The target is an ADP-ribosyltransferase domain-containing protein from Mycobacteriales.

Target sequence: MAIARALDALNQALGKLPDHQGPVVRHTNLPEQELARYQPGQTVVETGFTSTTKNPNGASALFEGGSNVEFQIISKTGKDVSGLSKSPEEMEVLFRSGTPFACTQRWTDPATGRTFIRLVEQ

Starting nanobody binder, numbered sequentially along the chain: QVQLVESGGGLVQPGGSLRLSCAASGFIDSLGSIAWFRQAPGKEREGVSWLSIYFDRTTYVDSVKDRFTISRHNANNTVYLQMNMLKPEDTAIYYCAATPSLISGRSESDFSYWGQGTQVTVSS

Folding the sequences together gives this model.
């Protein structure tokens, strides 16, 4: 189908960029139904492209204010797209569609209500 | 359920050095970032230095850059602040703070766990 071929082409183009191995983080707001997909011991395959950062210095244009979840991800094949980004100082790492992640930990900070989810790329 | 305990404060002459320690205990596997804050008399508490544990990256406020060094020793779950070339303006109560976040803001509202503080006084 045309949509599936466009996603394949985008995945192939991203595949030419350098891999990042190591930690990345993503801040986002998810409804509870989506948060429920991430349970320790489960593997989640992301059908969309997952945007993350390896910038440890905090908030950027990549992060939405008031996020309820932080994903802490160990990347193997996430693509460093900082050379293509409008904000290269955010050090964006983009995971291609179809990337599998094992959820290894999940906890909620009672002080802030924010949920932290650790993922390891498979 | 993380406890942070600062130590190493004291009285020191201008130009001197001190090393502050922050010992972490409890559910420390959840910690992503650790920071030092300070509060001078009559002033608001301000950030001094930040350490991202998994990115192994350090950041400093400009007024202490090249004089202070934050570091971590995993074996005893302790974070240090080495303070060199101390000035009277460095006089403050120094606090250790931590958050589960791997990426945090720099303000005190971004930190969930706090120690009791240790006094540093720089005076002749």
């Amino acid at each position: 189908m045309a949509i599936a071929r466009a996603l394949d082409a985008l995945n192939q183009a991203l595949g030419k960029l350098p891999d990042h191995q190591g930690p990345v983080v993503r801040h986002t707001n998810l409804p509870e139904q989506e948060l429920a997909r991430y349970q320790p011991g489960q593997t989640v395959v992301e059908t969309g492209f997952t945007s993350t950062t390896k910038n440890p210095n905090g908030a950027s244009a990549l992060f939405e204010g008031g996020s309820n979840v932080e994903f802490q991800i160990i990347s193997k094949t996430g693509k460093d797209v900082s050379g293509l980004s409008k904000s290269p100082e955010e050090m964006e790492v983009l995971f291609r569609s179809g990337t599998p992640f094992a959820c290894t930990q999940r906890w909620t900070d009672p002080a802030t209500g924010r949920t932290f989810i650790r993922l390891v790329e498979q | 359920q993380v406890q942070l305990v600062e130590s190493g404060g004291g009285l020191v002459q201008p130009g001197g050095s001190l090393r502050l320690s922050c010992a972490a205990s409890g559910f420390i596997d959840s910690l992503g970032s650790i920071a030092w804050f300070r509060q001078a008399p009559g002033k608001e508490r301000e950030g001094v230095s930040w350490l991202s544990i998994y990115f192994d990256r350090t950041t400093y406020v400009d007024s202490v850059k090249d004089r202070f060094t934050i570091s971590r020793h995993n074996a005893n779950n302790t974070v240090y602040l080495q303070m060199n070339m101390l000035k009277p303006e460095d006089t403050a109560i120094y606090y250790c703070a931590a958050t589960p976040s791997l990426i945090s803001g720099r303000s005190e509202s971004d930190f969930s766990y706090w120690g009791q503080g240790t006094q540093v006084t720089v005076s002749s």

Every structure and every shift in binding described here comes from prediction, not measurement.

## Design 1

What happens on changing the binder's serine 30 to glutamate and phenylalanine 55 to tyrosine?

Result: The pair is expected to hurt. In the parent sequence, Ser30 meets target Trp107, and Phe55 covers target Pro23, Val24, Val25, Lys54 and Pro56. The variant cannot be placed reliably, leaving the cause unclear.

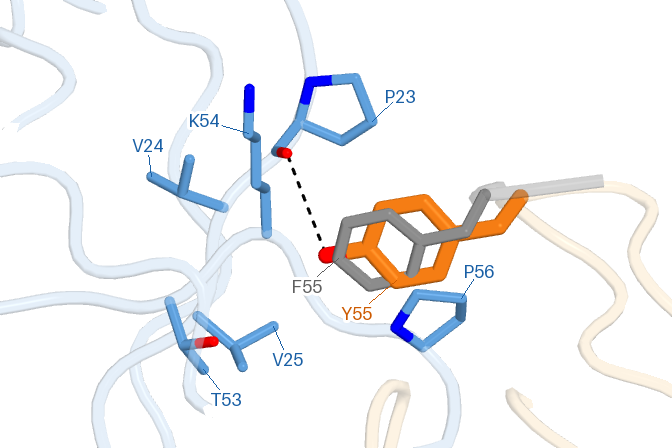
Phenylalanine 55 (gray, old) to tyrosine (orange, new), with target Pro23, Val25 and Pro56 (blue). Each close-up shows one of several predicted models, with close polar atoms joined by dashes; the discussion ignores those that don't recur across predictions.

## Design 2

How does the binder fare with proline 100 to lysine and serine 101 to glycine, both in CDR3?

Result: Binding is predicted to diminish, with no dependable bound structure. Pro100 rests against target Trp107 and Phe116, and Ser101 hydrogen-bonds to target Glu70. Losing either interaction could matter.

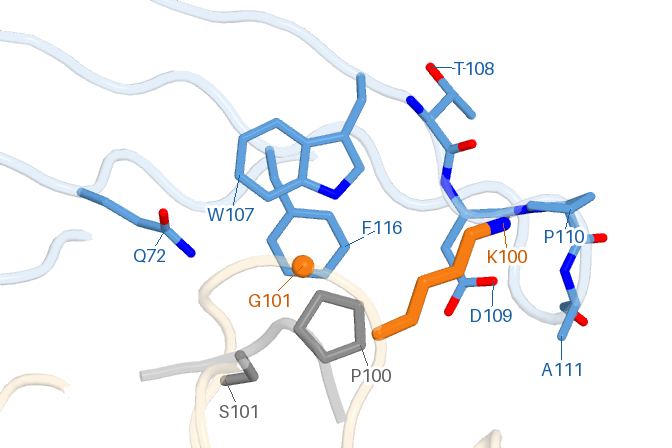
Proline 100 to lysine and serine 101 to glycine, overlaid on the parent pose near target Trp107 and Phe116.

## Design 3

What about proline 100 to leucine and serine 101 to asparagine?

Result: These replacements are also predicted to be damaging, and the binding geometry is uncertain. Leucine is still nonpolar, so asparagine may be a poor substitute beside target Glu70, but neither change is isolated.

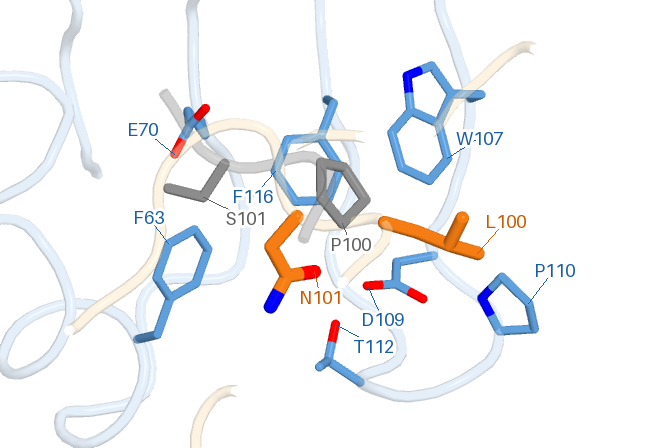
Proline 100 to leucine and serine 101 to asparagine, with target Glu70, Trp107 and Phe116.

## Design 4

In CDR2, what follows from phenylalanine 55 to proline and threonine 59 to isoleucine?

Result: This combination is expected to hurt. No trustworthy complex emerges, but proline removes a broadly contacting ring, and isoleucine lacks the hydroxyl with which Thr59 can bond to target Asn57.

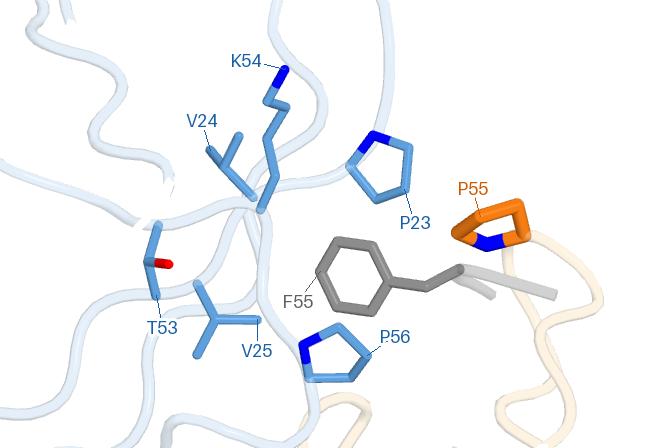
Phenylalanine 55 to proline, with target Pro23, Val25 and Pro56.

## Design 5

What does arginine 57 to valine do alone?

Result: It is predicted to boost binding and enters the parent sequence. Both side chains lie against target Pro56, whose nonpolar ring may prefer a compact hydrophobic neighbor to a long, charged one.

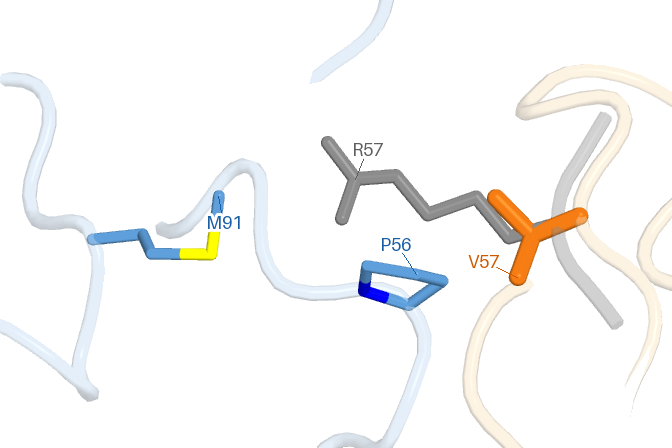
Arginine 57 to valine, with target Pro56 and Met91.

## Design 6

How do leucine 102 to tryptophan and aspartate 110 to glutamate, both in CDR3, affect binding?

Result: They are expected to help greatly, and both are kept. Leu102 contacts target Val25 and Gln72. Trp102 additionally reaches target Pro23, Ile73, Ile74 and Arg118, hydrogen-bonds to Gln72 and retains the backbone bond to Glu70. Its broad ring probably covers these strands better. Glu110 grazes target Arg114, whereas Asp110 has no steady partner, so it may contribute too.

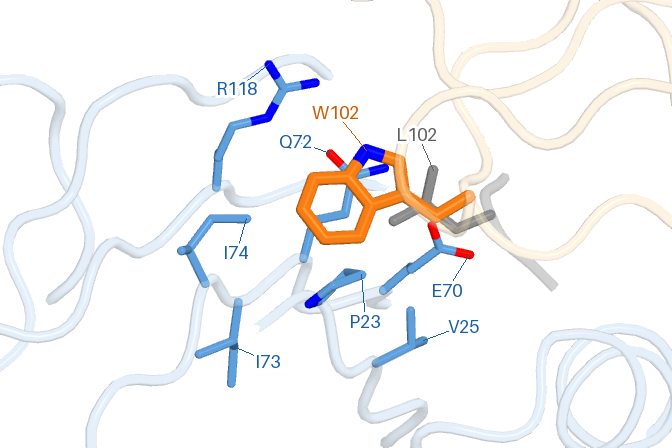
Leucine 102 to tryptophan, with target Val25, Gln72, Ile74 and Arg118.

## Design 7

What comes of isoleucine 34 to valine with serine 104 to valine?

Result: Predicted binding diminishes sharply. Ile34 has no lasting target contact, Ser104 only brushes target Pro56, and the variant's placement is unresolved, so contacts do not explain the loss.

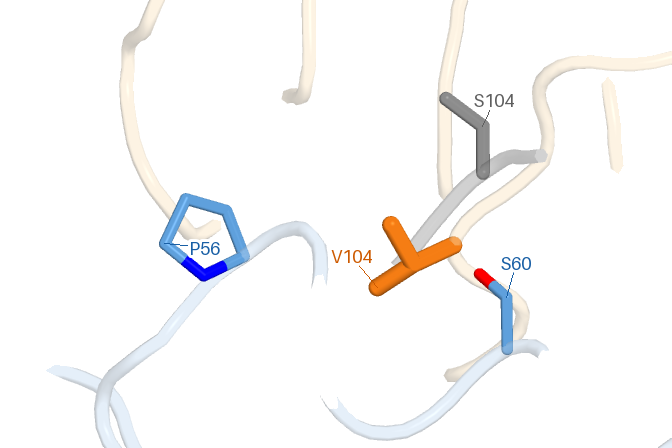
Serine 104 to valine, overlaid on the parent pose near target Pro56 and Ser60.

## Design 8

What is the effect of tyrosine 54 to phenylalanine and isoleucine 103 to serine?

Result: The pair is predicted to be tolerated, leaving the parent sequence in place. Phe54 loses tyrosine's hydrogen bond to target Arg118. Ser103 gives up target Asn57 but still meets Val25 and Pro56, and its new bond to the target's Asn55 backbone may compensate.

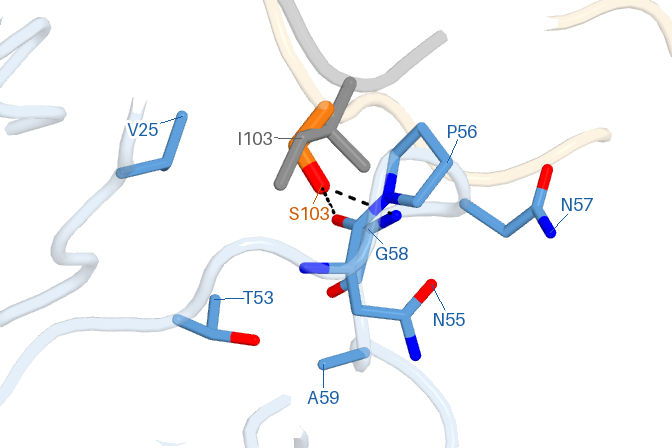
Isoleucine 103 to serine, with target Val25, Asn55 and Pro56.

## Design 9

How does serine 33 to threonine with tryptophan 102 to leucine compare?

Result: It is predicted to be severely damaging. Neither residue at 33 steadily engages the target, while Leu102's packing shrinks to target Val25 and Gln72. The missing ring is the likelier cause, despite added contacts from binder Tyr54 and Thr59.

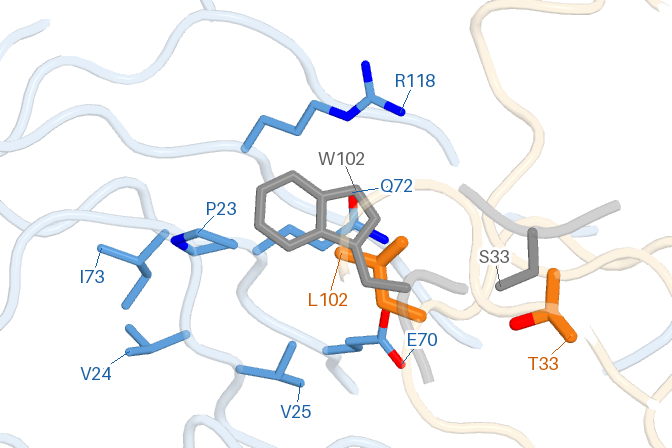
Tryptophan 102 to leucine and serine 33 to threonine, with target Val25, Gln72 and Arg118.

## Design 10

What if serine 104 to valine accompanies glutamate 108 to proline?

Result: This design is predicted to be advantageous and becomes the parent sequence. Val104 nestles against target Pro56 and Asn57 and forms a backbone-to-backbone hydrogen bond with Pro56. Position 108 has no stable contact either way. In hindsight, Val34 may explain design 7, although that design also lacks Pro108.

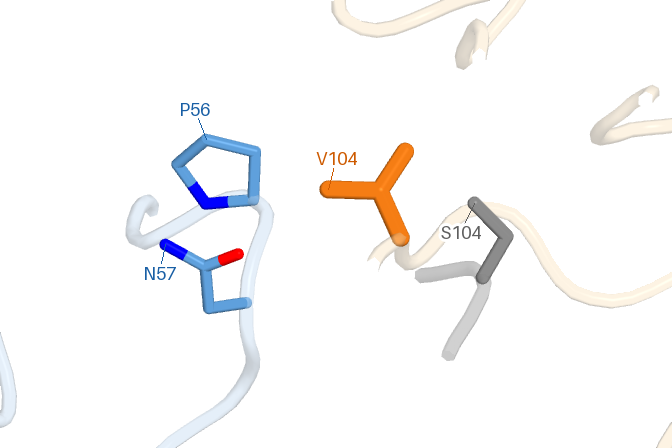
Serine 104 to valine, with target Pro56 and Asn57.

## Design 11

What happens with proline 100 to glutamate and tryptophan 102 to lysine?

Result: These replacements are expected to hurt badly. The binder's position becomes uncertain, plausibly because two charged side chains replace rings that cover largely nonpolar target surfaces.

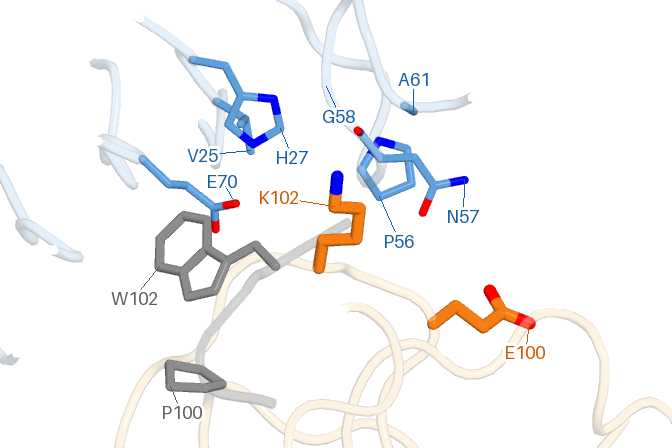
Tryptophan 102 to lysine and proline 100 to glutamate, with target Val25, His27 and Glu70.

## Design 12

What does reverting valine 104 to serine do?

Result: The reversion is predicted to diminish binding. Ser104 loses hold of target Pro56 and Asn57, and binder Ile103 also loses Asn57. This single replacement shows that valine contributes when Pro108 is present.

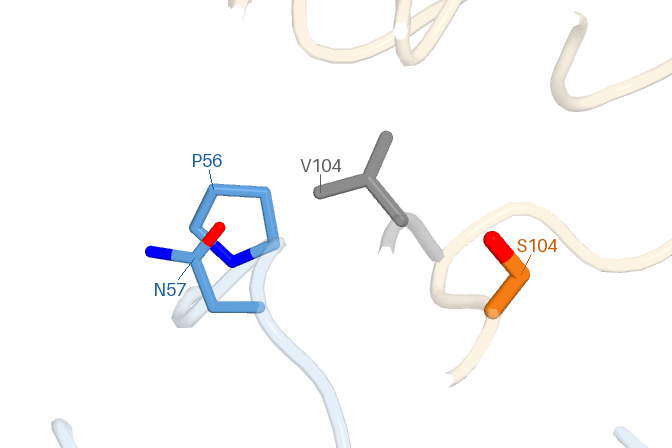
Valine 104 to serine, with target Pro56 and Asn57.

## Design 13

How do tyrosine 54 to serine and phenylalanine 55 to tyrosine fare together?

Result: Predicted binding is about the same, and neither is adopted. Ser54 gives up target Arg118, and binder Val104 loses target Asn57. Tyr55 adds hydrogen bonds to the target backbone at Val25 and Thr53, possibly offsetting those losses.

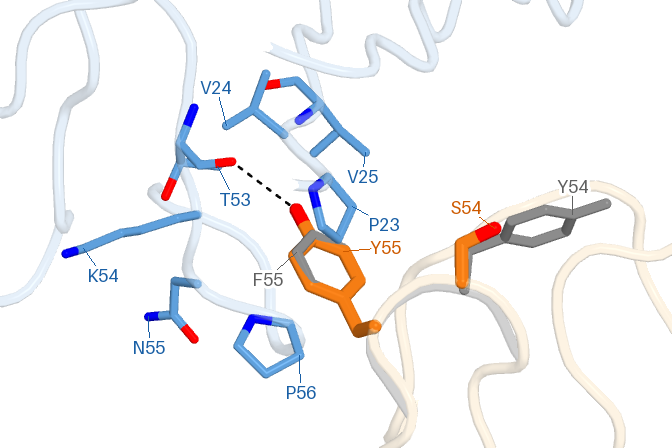
Phenylalanine 55 to tyrosine and tyrosine 54 to serine, with target Pro23, Val25 and Thr53.

## Design 14

In CDR1, what follows from aspartate 29 to serine and serine 30 to aspartate?

Result: The swap is expected to be neutral and is not kept. Position 29 loses its backbone hydrogen bond to target Arg118, while Asp30 gains a bond to target Gln105, perhaps an even trade.

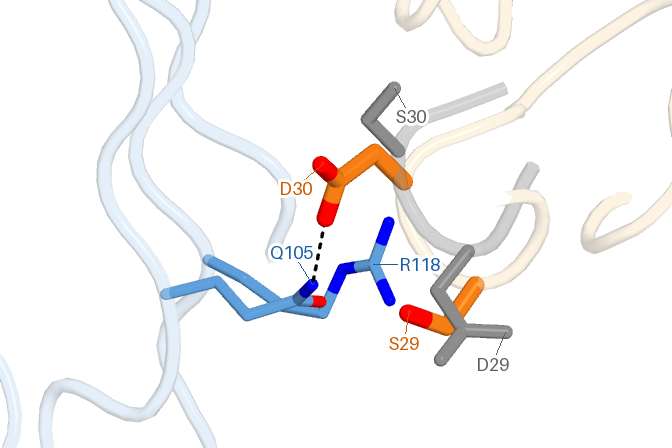
Aspartate 29 to serine and serine 30 to aspartate, with target Gln105 and Arg118.

## Design 15

What is the effect of tryptophan 102 to tyrosine?

Result: This replacement is predicted to be damaging. Tyr102 keeps target Val25, Glu70 and Gln72 but loses Pro23, Ile73, Ile74 and Arg118. Binder Tyr54 also loses its hydrogen bond to Arg118. Aromatic character alone seems insufficient without tryptophan's larger surface.

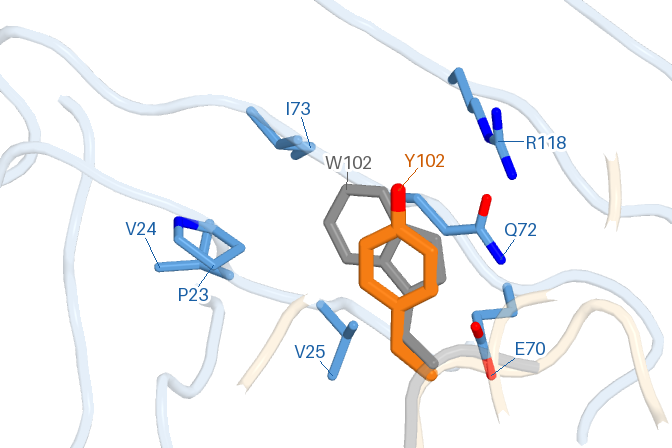
Tryptophan 102 to tyrosine, with target Val25, Gln72 and Arg118.

## Design 16

What about proline 100 to methionine with glutamate 110 to aspartate?

Result: Together they are predicted to be tolerated, and the parent sequence stands. Met100 preserves proline's contacts and adds target Asp109. That may balance losing Glu110's salt bridge to target Arg114, present in the current parent, and Val104's packing against target Pro56 and Asn57.

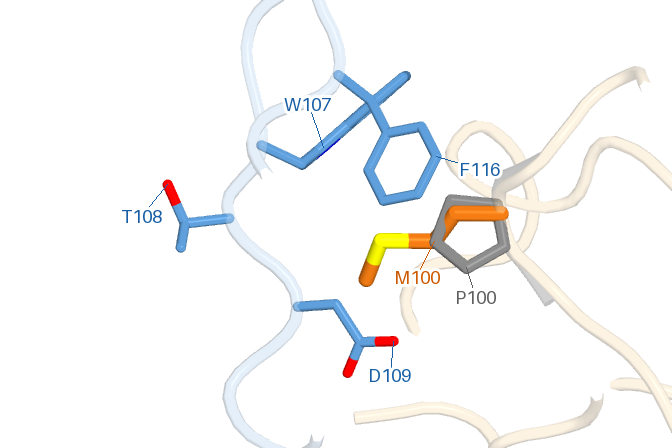
Proline 100 to methionine, with target Trp107, Asp109 and Phe116.

## Design 17

How does tyrosine 113 to tryptophan, in CDR3, affect binding?

Result: It is expected to hurt substantially. Tyr113 has no persistent target contact, and the variant yields no reliable complex, so contacts offer no explanation. The bulkier ring might disturb the loop's shape.

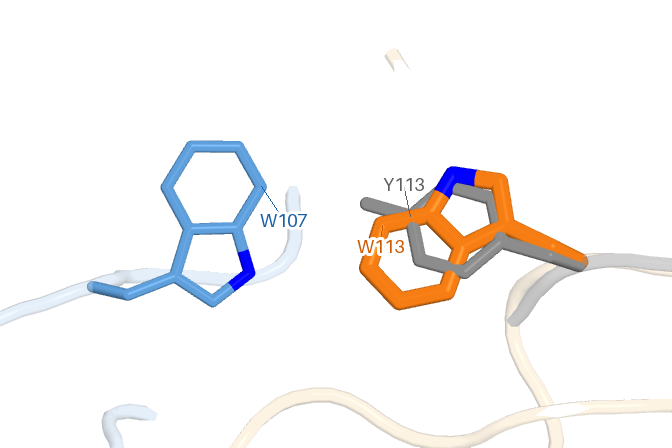
Tyrosine 113 to tryptophan, overlaid on the parent pose near target Trp107.

## Design 18

What comes of phenylalanine 55 to tyrosine with serine 109 to alanine?

Result: Binding is predicted to stay level, and neither is retained. Tyr55 again bonds to the backbone of target Val25 and Thr53, trading contact with Val24 for Asn55. Either residue at 109 only skims target Thr112. Extra hydrogen bonds may merely repay the cost of taking a hydroxyl out of water. Tyrosine's tolerance here points to Glu30 in design 1, though the parent differs.

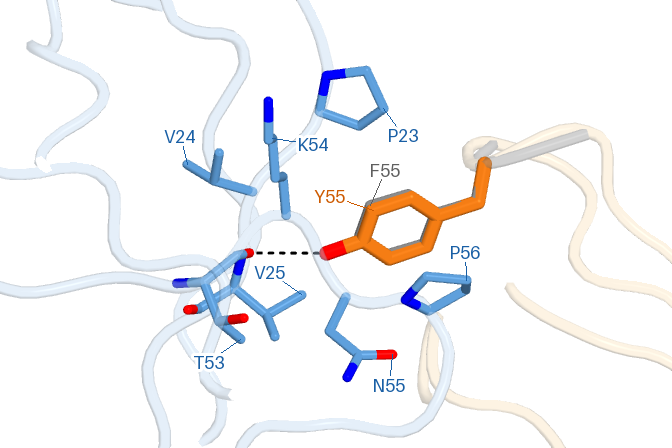
Phenylalanine 55 to tyrosine, with target Val25, Thr53 and Asn55.

## What the predictions favor

Design 10 is the best overall and is predicted to bind far better than the start. It carries arginine 57 to valine, leucine 102 to tryptophan, serine 104 to valine, glutamate 108 to proline and aspartate 110 to glutamate.

Final sequence: QVQLVESGGGLVQPGGSLRLSCAASGFIDSLGSIAWFRQAPGKEREGVSWLSIYFDVTTYVDSVKDRFTISRHNANNTVYLQMNMLKPEDTAIYYCAATPSWIVGRSPSEFSYWGQGTQVTVSS

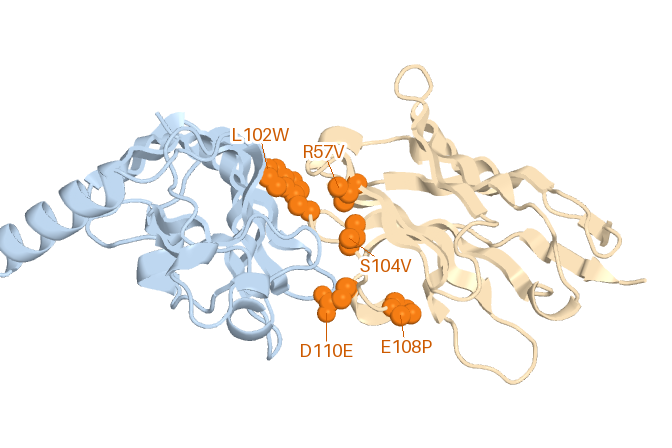
The final complex, with the target pale blue, the binder pale orange and side chains that differ from the start as orange spheres.

The predictions favor tryptophan at binder position 102, spanning the target strands around Val25 and Gln72, and compact, nonpolar valines at 57 and 104 beside target Pro56. Supporting these are phenylalanine or tyrosine at 55, proline or methionine at 100 against target Trp107 and Phe116, and Ser101 bonding to target Glu70. These supporting preferences rest on paired replacements, as does the apparent flexibility at binder positions 29, 54, 103 and 110.

The predictions argue against smaller side chains at 102, serine at 104 and tryptophan at 113. Paired replacements also cast doubt on charges at 100 or 102, proline at 55 and valine at 34, so even a position without steady target contact is not necessarily safe to change.